Redesigning an antibody against the Cas2 endoribonuclease, round by round

The target is the CRISPR-associated endoribonuclease Cas2. Its sequence: MILISYDISDTKLRTKFMKYILRFGNRVQMSVYEIDNSSRVLKNIMADIENEFMPKFSEADSILIMNLSASSEVIRMGHAVHDESDLLIV
The starting antibody, heavy-chain variable domain (HC) and then light-chain variable domain (LC): VH: QVQLQQSGAELSKPGASVKMSCKASGYTFANSLMHWIKQRPGQGLEWIGYILPDDGVTEYNQNFKDKATLTADKSSSTAYMELSSLTSEDSAVYYCARLKLGTGYWGQGTTLTVSS VL: DIQLTQSPSSLAVSAGDNVTMSCKSSQSSPSFFSSDISLAWYQQKPGQSPKLLIYWASDRYSGVPDRFTGSGSGTDFTLTISRVQVEDLAIYYCHQQDDTYTFGGGTKLEIK

Predicted complex (target, then binder):
Amino acid sequence: MILISYDISDTKLRTKFMKYILRFGNRVQMSVYEIDNSSRVLKNIMADIENEFMPKFSEADSILIMNLSASSEVIRMGHAVHDESDLLIV
Amino acid sequence: QVQLQQSGAELSKPGASVKMSCKASGYTFANSLMHWIKQRPGQGLEWIGYILPDDGVTEYNQNFKDKATLTADKSSSTAYMELSSLTSEDSAVYYCARLKLGTGYWGQGTTLTVSS
Amino acid sequence: DIQLTQSPSSLAVSAGDNVTMSCKSSQSSPSFFSSDISLAWYQQKPGQSPKLLIYWASDRYSGVPDRFTGSGSGTDFTLTISRVQVEDLAIYYCHQQDDTYTFGGGTKLEIK
């Protein structure tokens, strides 16, 4: 599983990136998306970030990509975002 | 298992509006794009637009921007498409579909017939 | 918008033949796929919804027989069906997601 988290200040660029990621993945929460783990998909996403998005970044903009193994544990906590999972409101 | 169940066939008159539905199951409806596609009899596939049900974000094919309105109801996992100002050119099969790369789930289609 | 042009518009072959059909895109450098185009191939049998065969130009969807092969890059893509079966009677559409969402006009495959 690949998780992508982003912090992009410009609203138009942020919306463009969100629409781009939704071609490959599903929304987990605001600015956090999951993508099926594939080396081809990851390679294409990294190239597109570098060529189409990063040239338009402000100083504080960033994208975090986490390539998680099948044994990795992802724990989701909260109420409003995870109506079909084993979530606890803390 | 992902399933997309569309509403039944529609018969409408020119100038009217119609609203058709697509009920989703087997995945988290709110978090994925729902696409709509038009197919006229004996013709190819034409993309209409999509909605992200979680926040209602939409994108439309420019040719459908004044024709189609996409909405979604997260509580019922149902996407809707409303077609306005119907003409005979709107007579077609309309599909809801998941077009996310690596997925291939389509509804069975809704046939719309517009006749005077 | 990226336009997809398919050829031929129709063809008829005998069962057991090999078949190749073409999809050409109007743009060689997609706006957000710097190495590959998001090209897909769909099969639509009479009276049925389209079914995904190939995505990323060459990756077979789950359950698709290996006699279906997608290839190509840039603007030129092909779908090859080895040893065509009677059940392959369908219209085949290419599809792209690099700039909006578009489908080709289709190639109708008939079995003599």
Every structure and every effect on binding described here came from a prediction model's reading of the interface, not from an experiment. Residues are numbered sequentially along each chain.

The first round made two edits, LC F33→A + LC D98→G, and the pair was predicted to bind more tightly than the starting design. F33 sits in CDR-L1, where its backbone hydrogen-bonded to the target's D48, and A33 kept that bond. D98, in CDR-L3, had only grazed the target's R23, and G98 did the same. Around them, LC F32 gained packing on the target's E52 and F53, and HC E59 gained a salt bridge to the target's K19, while LC D36 lost its salt bridge to the target's R40. A backbone bond does not need a phenyl ring, which may be why the smaller residue served. Both edits were carried forward into the new parent.

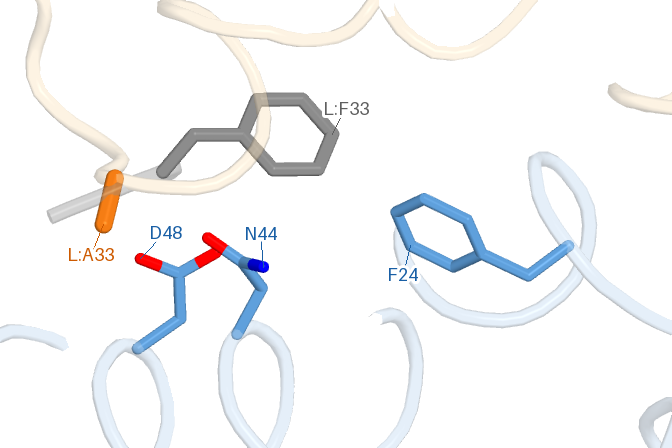
LC F33→A with the target's F24, N44 and D48; the old side chain is gray, the new one orange and the target blue. In every panel, a dashed line is a polar contact in that particular model; some don't hold up in repeat predictions, and the text doesn't count them.

The second round combined HC L101→D + LC Y101→Q, and was predicted to be tolerated, with no real change from the parent. HC L101, in CDR-H3, had little more than brushed the target's R23. D101 also touched lightly, now reaching F24 and D36 too. LC Y101 gave up a faint touch on R23, while LC Q97 gained a hydrogen bond to R23's backbone. An acid near R23 looks favorable by charge, but it formed no salt bridge, and the target's own acidic D36 was close by. The parent stayed as it was.

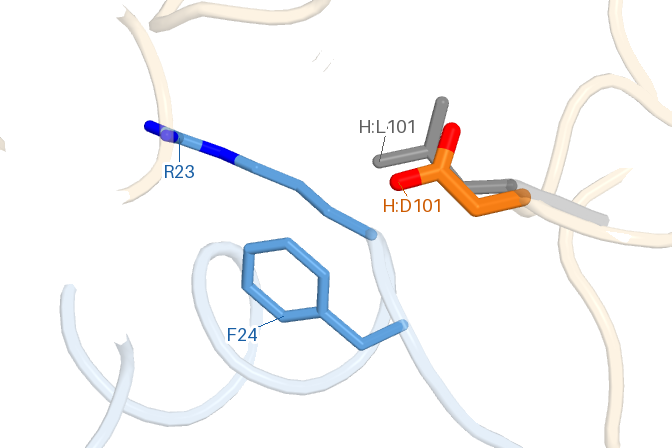
HC L101→D with the target's R23 and F24.

Next came HC L33→Q + HC Y50→K, predicted to be badly damaging. L33, in CDR-H1, packed on the target's L22, and Q33 still did. Y50, in CDR-H2, had lightly touched the target's K19, and K50 lost even that. The contacts changed far less than the outcome did. A plausible reading is that a polar side chain suits L22 poorly and a lysine is unwelcome near K19, but the round cannot say which edit mattered more. Neither was kept.

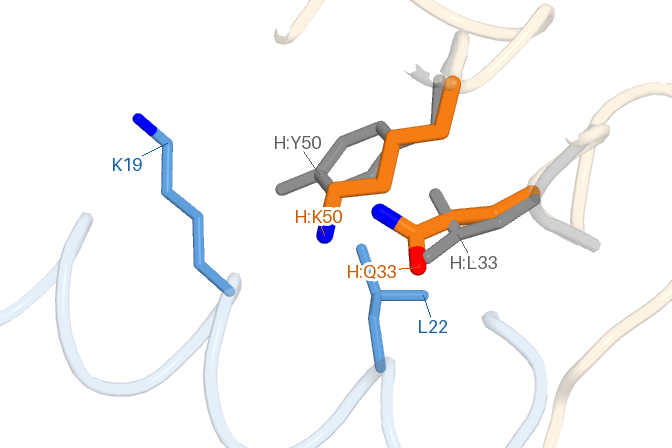
HC L33→Q and HC Y50→K with the target's K19 and L22.

The following round carried three light-chain edits, S38→Y + W56→K + Q97→D, and was predicted to bind far more weakly than the parent. W56, in CDR-L2, had packed on the target's F24 and V41 and made a backbone hydrogen bond to R40. K56 kept only glancing touches. In CDR-L1, Y38 gained packing on F24, but neighboring LC S34 lost its bonds to Y20 and D48. In CDR-L3, D97 lost the backbone bond to R23 that Q97 had made. Replacing a broad aromatic ring with a lysine near R40 probably hurt, though the three edits cannot be separated. The parent was unchanged.

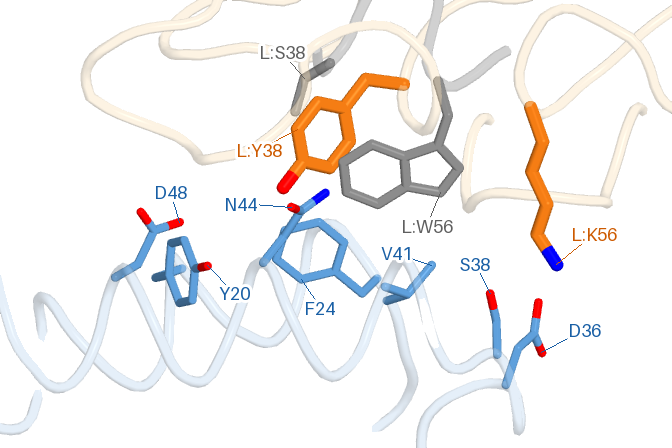
LC W56→K and LC S38→Y with the target's Y20, F24, D36, S38, V41, N44 and D48.

Then came HC T28→M + LC F32→L + LC G98→Q, predicted to be neutral. M28, in CDR-H1, packed on the target's H82 and D83, where T28 had made only light contact. L32 kept most of F32's packing, on Y20, D48 and E52, but lost F53. Q98 picked up a backbone hydrogen bond to R23. Against those gains, HC E59 lost its salt bridge to K19 and LC S34 its bond to Y20. Gains and losses seem to have offset each other, and the parent stayed.

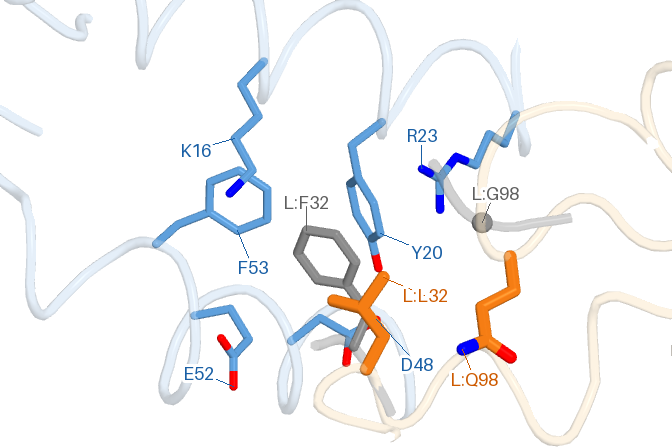
LC F32→L and LC G98→Q with the target's K16, Y20, R23, D48, E52 and F53.

In the round after that, the edits were HC R98→K + LC D59→Y, and the predicted effect was again close to nil. R98, in CDR-H3, had lightly touched the target's N26, and K98 made no lasting contact. D59, in CDR-L2, had held R40 in a salt bridge, and Y59 packed on R40 instead. An aromatic ring can lie against an arginine, so packing may have made up for the lost charge pair. HC S32 and LC S34 each lost a hydrogen bond, while LC I37 gained packing on F24 and R40. The parent did not change.

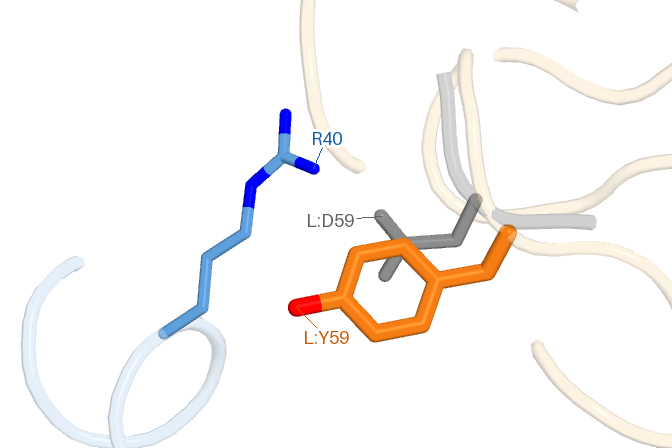
LC D59→Y with the target's R40.

The next round paired HC S32→P + HC L33→V, and was predicted to be strongly damaging. S32, in CDR-H1, had hydrogen-bonded to the target's N26, and P32 could only pack there. V33 still packed on L22. The whole binder shifted on the target, and HC N31 lost its side-chain bond to R27's backbone and its packing on R27. Proline is rigid and its side chain cannot hydrogen-bond, so it may have disturbed this loop, although two edits came together. Neither was adopted.

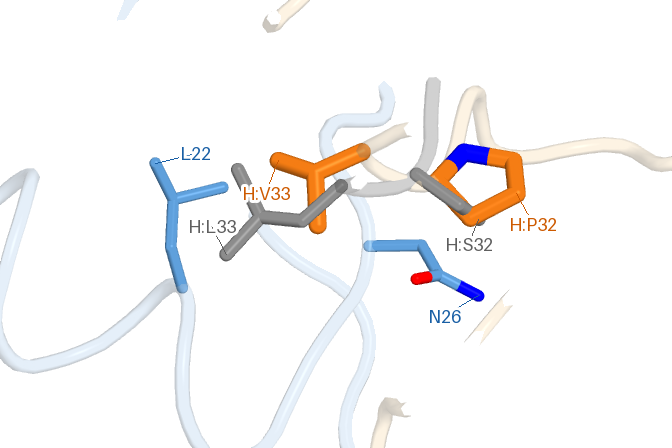
HC S32→P and HC L33→V with the target's L22 and N26.

HC L33→V returned in the following round, this time with LC S35→N, and the pair was predicted to be advantageous. V33 again packed on L22, as the leucine had. S35, in CDR-L1, had merely grazed R23, while N35 formed a hydrogen bond to it. The longer polar side chain is a reasonable source of the gain, though the valine may have contributed as well. Both edits joined the parent, and the result hints that valine was not the main trouble beside P32.

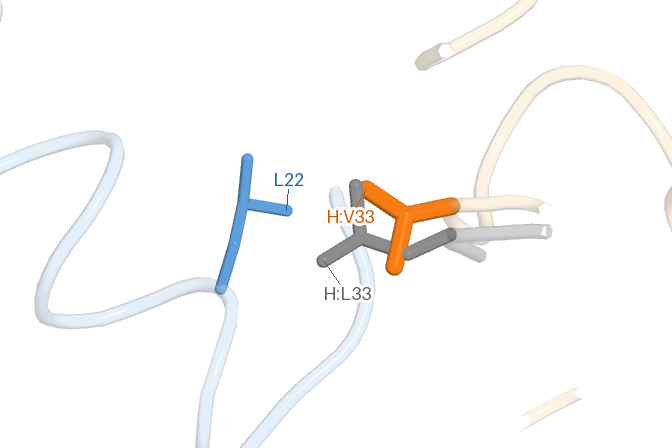
HC L33→V with the target's L22.

The round that followed edited only the heavy chain, D54→E + L101→Y + T103→L, and was predicted to bind more tightly than the parent. E54, in CDR-H2, kept its packing on R27 but not the direct salt bridge D54 had made, and neighboring HC D55 lost one to R27 too. In CDR-H3, L101 had only skimmed the target, while Y101 packed on D36 and made a backbone hydrogen bond to it. L103 touched nothing, just like T103. HC N31 gained a hydrogen bond to R27 and LC S58 one to R40, while HC K100 lost its packing on F24 and G25. The larger tyrosine surface is a likely contributor, but the edits were not tested apart. All three went into the parent.

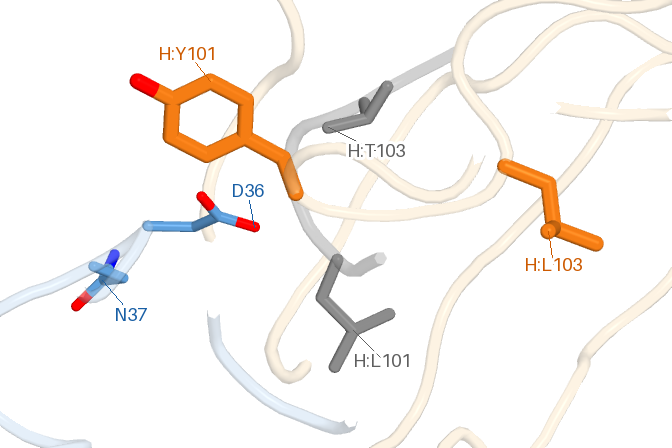
HC L101→Y and HC T103→L with the target's D36 and N37, the old binder laid onto the new pose.

Next were HC N31→I + LC A33→Y, predicted to bind more weakly. N31 had both backbone and side-chain hydrogen bonds to R27. I31 kept the backbone pairing and some packing but lost every side-chain bond. On the light chain, Y33 gained packing on A47 and N51 and kept the backbone bond to D48, but lost the one to N44. Isoleucine cannot hydrogen-bond through its side chain, which fits the loss, with Y33 possibly adding to it. The parent held.

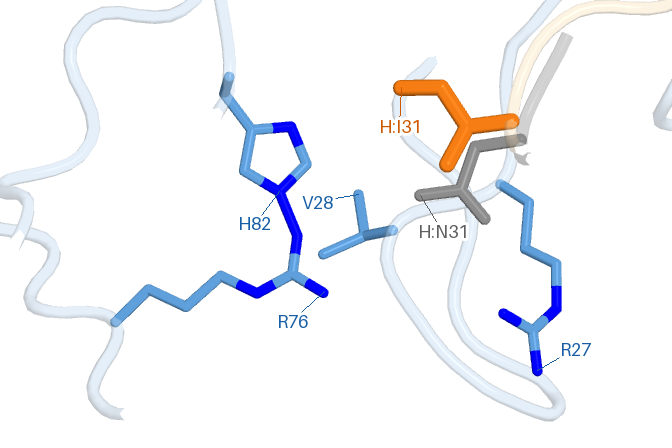
HC N31→I with the target's R27, V28, R76 and H82.

Another round brought HC L99→E + LC A33→P + LC G98→D, predicted to be severely damaging. E99, in CDR-H3, made the same faint touches on L22, R23 and N26 as L99. P33 packed on D48 but lost A33's backbone bonds to N44 and D48. D98 still only brushed R23. Farther off, HC K100 swapped its salt bridge with D36 for ones with E34 and E84, and HC L52 lost its packing on L22. The rigid proline is one suspect, but the contacts do not settle the matter. The parent stayed.

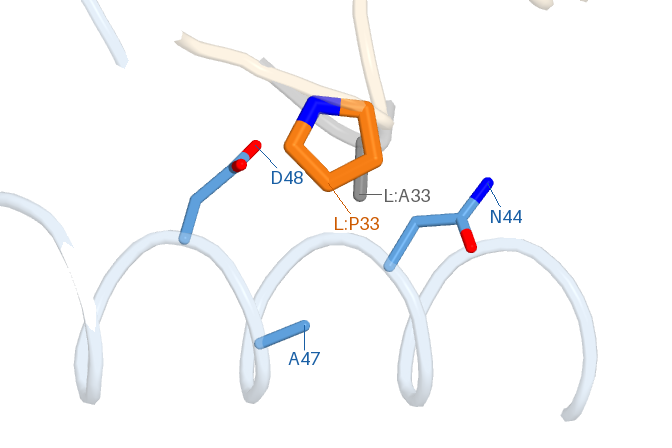
LC A33→P with the target's N44, A47 and D48.

HC L99→F + LC D36→S came next, and left predicted binding essentially level with the parent. F99 packed on R23, F24 and G25 and made a backbone hydrogen bond to N26, far more than L99 had. LC D36 had no lasting contact by then, and S36 barely reached the target's N44. Meanwhile HC K100 moved its salt bridge from the target's D36 to E84, and HC Y101 lost its backbone bond to D36. The aromatic packing may simply have paid for those losses. Neither edit was kept.

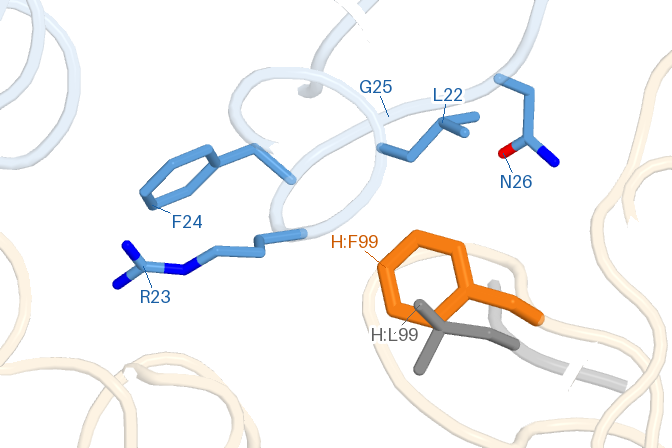
HC L99→F with the target's L22, R23, F24, G25 and N26.

LC D36→S appeared again with LC P30→S, and the pair was predicted to be tolerated, with no clear gain or loss. Neither P30 nor LC D36 had a steady contact in the parent. S30 made none, and S36 only grazed N44. LC W56 gained packing on the target's D36. Edits at positions this far out of the interface had little to disturb, and the parent carried on.

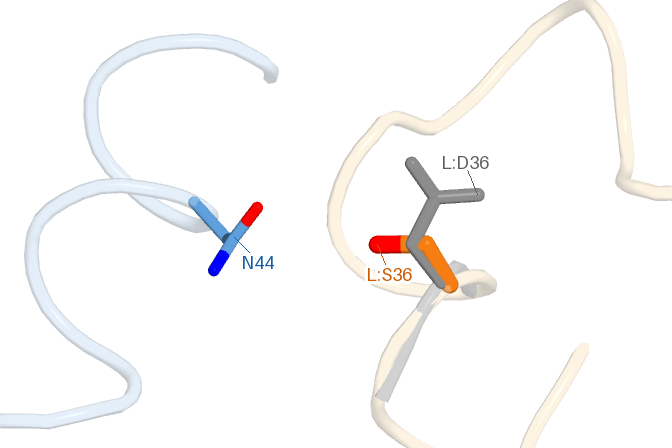
LC D36→S with the target's N44.

The next round took HC L52→M + HC V57→D + HC L99→F, and its predicted binding matched the parent's. In CDR-H2, M52 kept the packing on L22 and added R27, while D57 exchanged V57's packing on M18 and K19 for a salt bridge to K19. F99 again packed on R23, F24 and G25. On the other side, HC T58 lost its backbone bond to K19, HC E59 its packing there, and HC K100 its salt bridge to D36. An acid suits K19 by charge, but it seems to have replaced contacts and not added to them. The parent was kept.

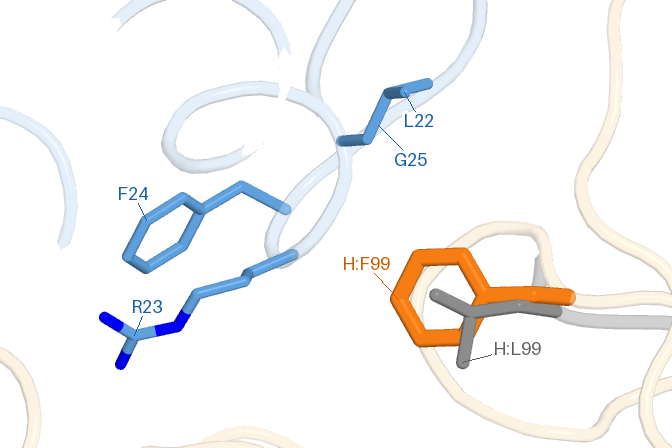
HC L99→F with the target's L22, R23, F24 and G25.

Then came HC R98→N + LC I37→L + LC D59→S, predicted to be far weaker than the parent. By this stage R98 held a salt bridge to the target's D83, and LC D59 one to R40. N98 reached nothing steady and S59 barely touched R40. L37 lost I37's packing on R40 and V41. The binder also shifted, and HC Y101 lost its bond to D36. Losing two charge pairs at once is a sensible explanation, if not a proven one. None of the edits was carried forward.

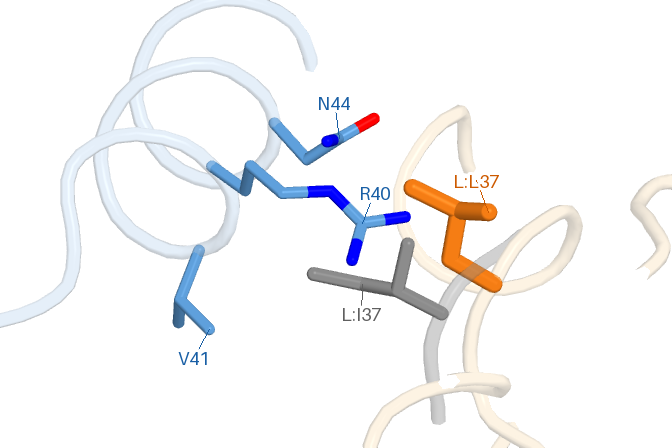
LC I37→L with the target's R40, V41 and N44.

Three light-chain edits followed, A33→P + I37→Q + G98→D, and they were predicted to be damaging. P33 again lost the backbone bonds to N44 and D48, leaving only a light touch on D48. Q37 exchanged packing on R40 and V41 for a hydrogen bond to N44. D98 still just grazed R23. Giving up greasy contact with V41 for one polar bond may have cost something, but P33 and D98 had also been together in an earlier weak round, so blame cannot be assigned. The parent stood.

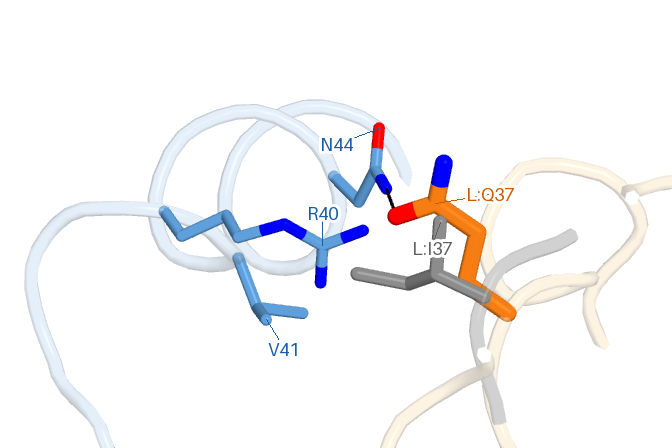
LC I37→Q with the target's R40, V41 and N44.

HC L99→R + LC I37→L + LC Y55→G came next, predicted to bind about as well as the parent. R99 formed a salt bridge to D36, hydrogen bonds to the backbone of R23 and F24, and packing on F24 and G25. L37 this time kept the packing on R40 and V41, and G55 gave up only a light touch on N37. But HC K100 and HC Y101 both lost their bonds to D36, and LC N35 its bond to R23. With R99 and K100 both positive, they may have competed for the same acid. The parent was unchanged.

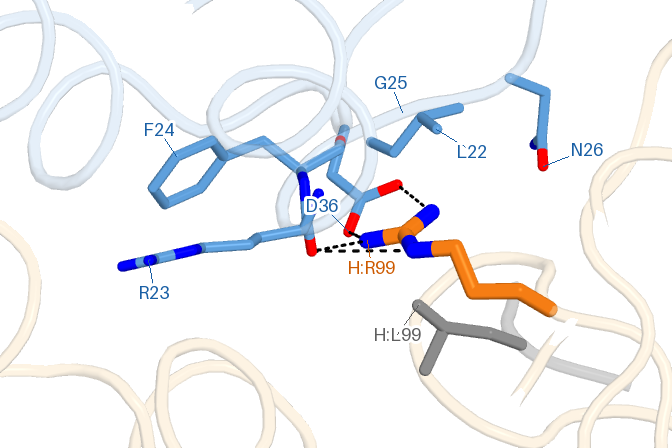
HC L99→R with the target's L22, R23, F24, G25, N26 and D36.

In another round, HC T28→S + LC S34→R + LC S38→R was predicted to be heavily damaging. S34, in CDR-L1, had packed on F24 and bonded to D48 through both backbone and side chain, and R34 lost all of it. R38 did gain packing on F24 and a salt bridge to D48. S28 made only faint contacts, as T28 had. HC E59 lost its hold on K19 and LC N35 its bond to R23. A bulky arginine probably does not fit where a small serine sat close against the target, and R38's new salt bridge did not make up for it. The parent was not replaced.

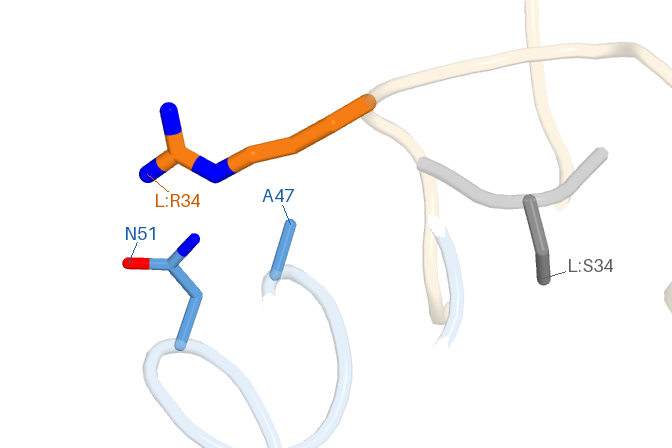
LC S34→R with the target's A47 and N51, the old binder laid onto the new pose.

That was the end of the rounds, and the best design overall was the parent set by the D54→E + L101→Y + T103→L round. It carries HC L33→V, D54→E, L101→Y and T103→L, and LC F33→A, S35→N and D98→G. It is predicted to bind far more tightly than the starting antibody, though whether it binds at all is unknown.
The final design, HC and then LC: VH: QVQLQQSGAELSKPGASVKMSCKASGYTFANSVMHWIKQRPGQGLEWIGYILPEDGVTEYNQNFKDKATLTADKSSSTAYMELSSLTSEDSAVYYCARLKYGLGYWGQGTTLTVSS VL: DIQLTQSPSSLAVSAGDNVTMSCKSSQSSPSFASNDISLAWYQQKPGQSPKLLIYWASDRYSGVPDRFTGSGSGTDFTLTISRVQVEDLAIYYCHQQGDTYTFGGGTKLEIK

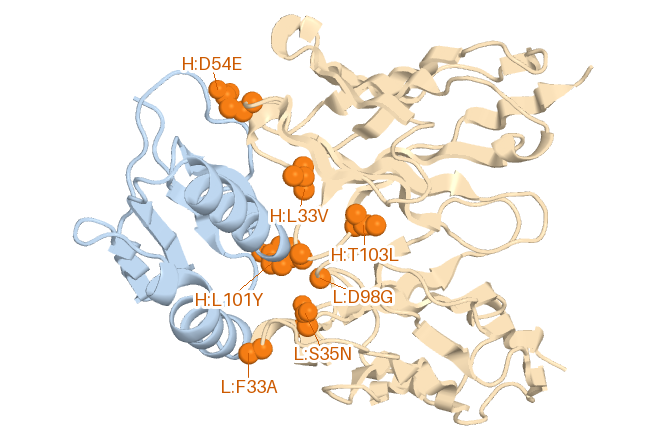
The whole final complex, target pale blue and binder pale orange, with the side chains that differ from the start as orange spheres.

So what does this target want from a binder? The predictions favor matching its basic surface with polar and acidic groups, and filling the greasy spots between with side chains of the right size. On the heavy chain, position 31 wants a side chain that can hydrogen-bond to R27, as asparagine does, and position 32 a small polar one for N26, with proline best avoided. Position 33 should stay small and greasy against L22. Tyrosine at 101 looks useful beside D36, while 99 accepted phenylalanine or arginine without gain. On the light chain, keep the tryptophan at 56 and the small serine at 34. Be wary of bulk at 38, where tyrosine and arginine both appeared in badly weakened designs. Alanine is the safest choice seen at 33, since tyrosine and proline came only with losses, and asparagine at 35 offers a bond to R23. Salt bridges from HC R98 to D83 and LC D59 to R40 seem worth keeping, although lysine and tyrosine there were tolerated together in an earlier parent. Most of these edits traveled in company, so treat each lesson as a strong hint, and remember that a new contact often cost an old one.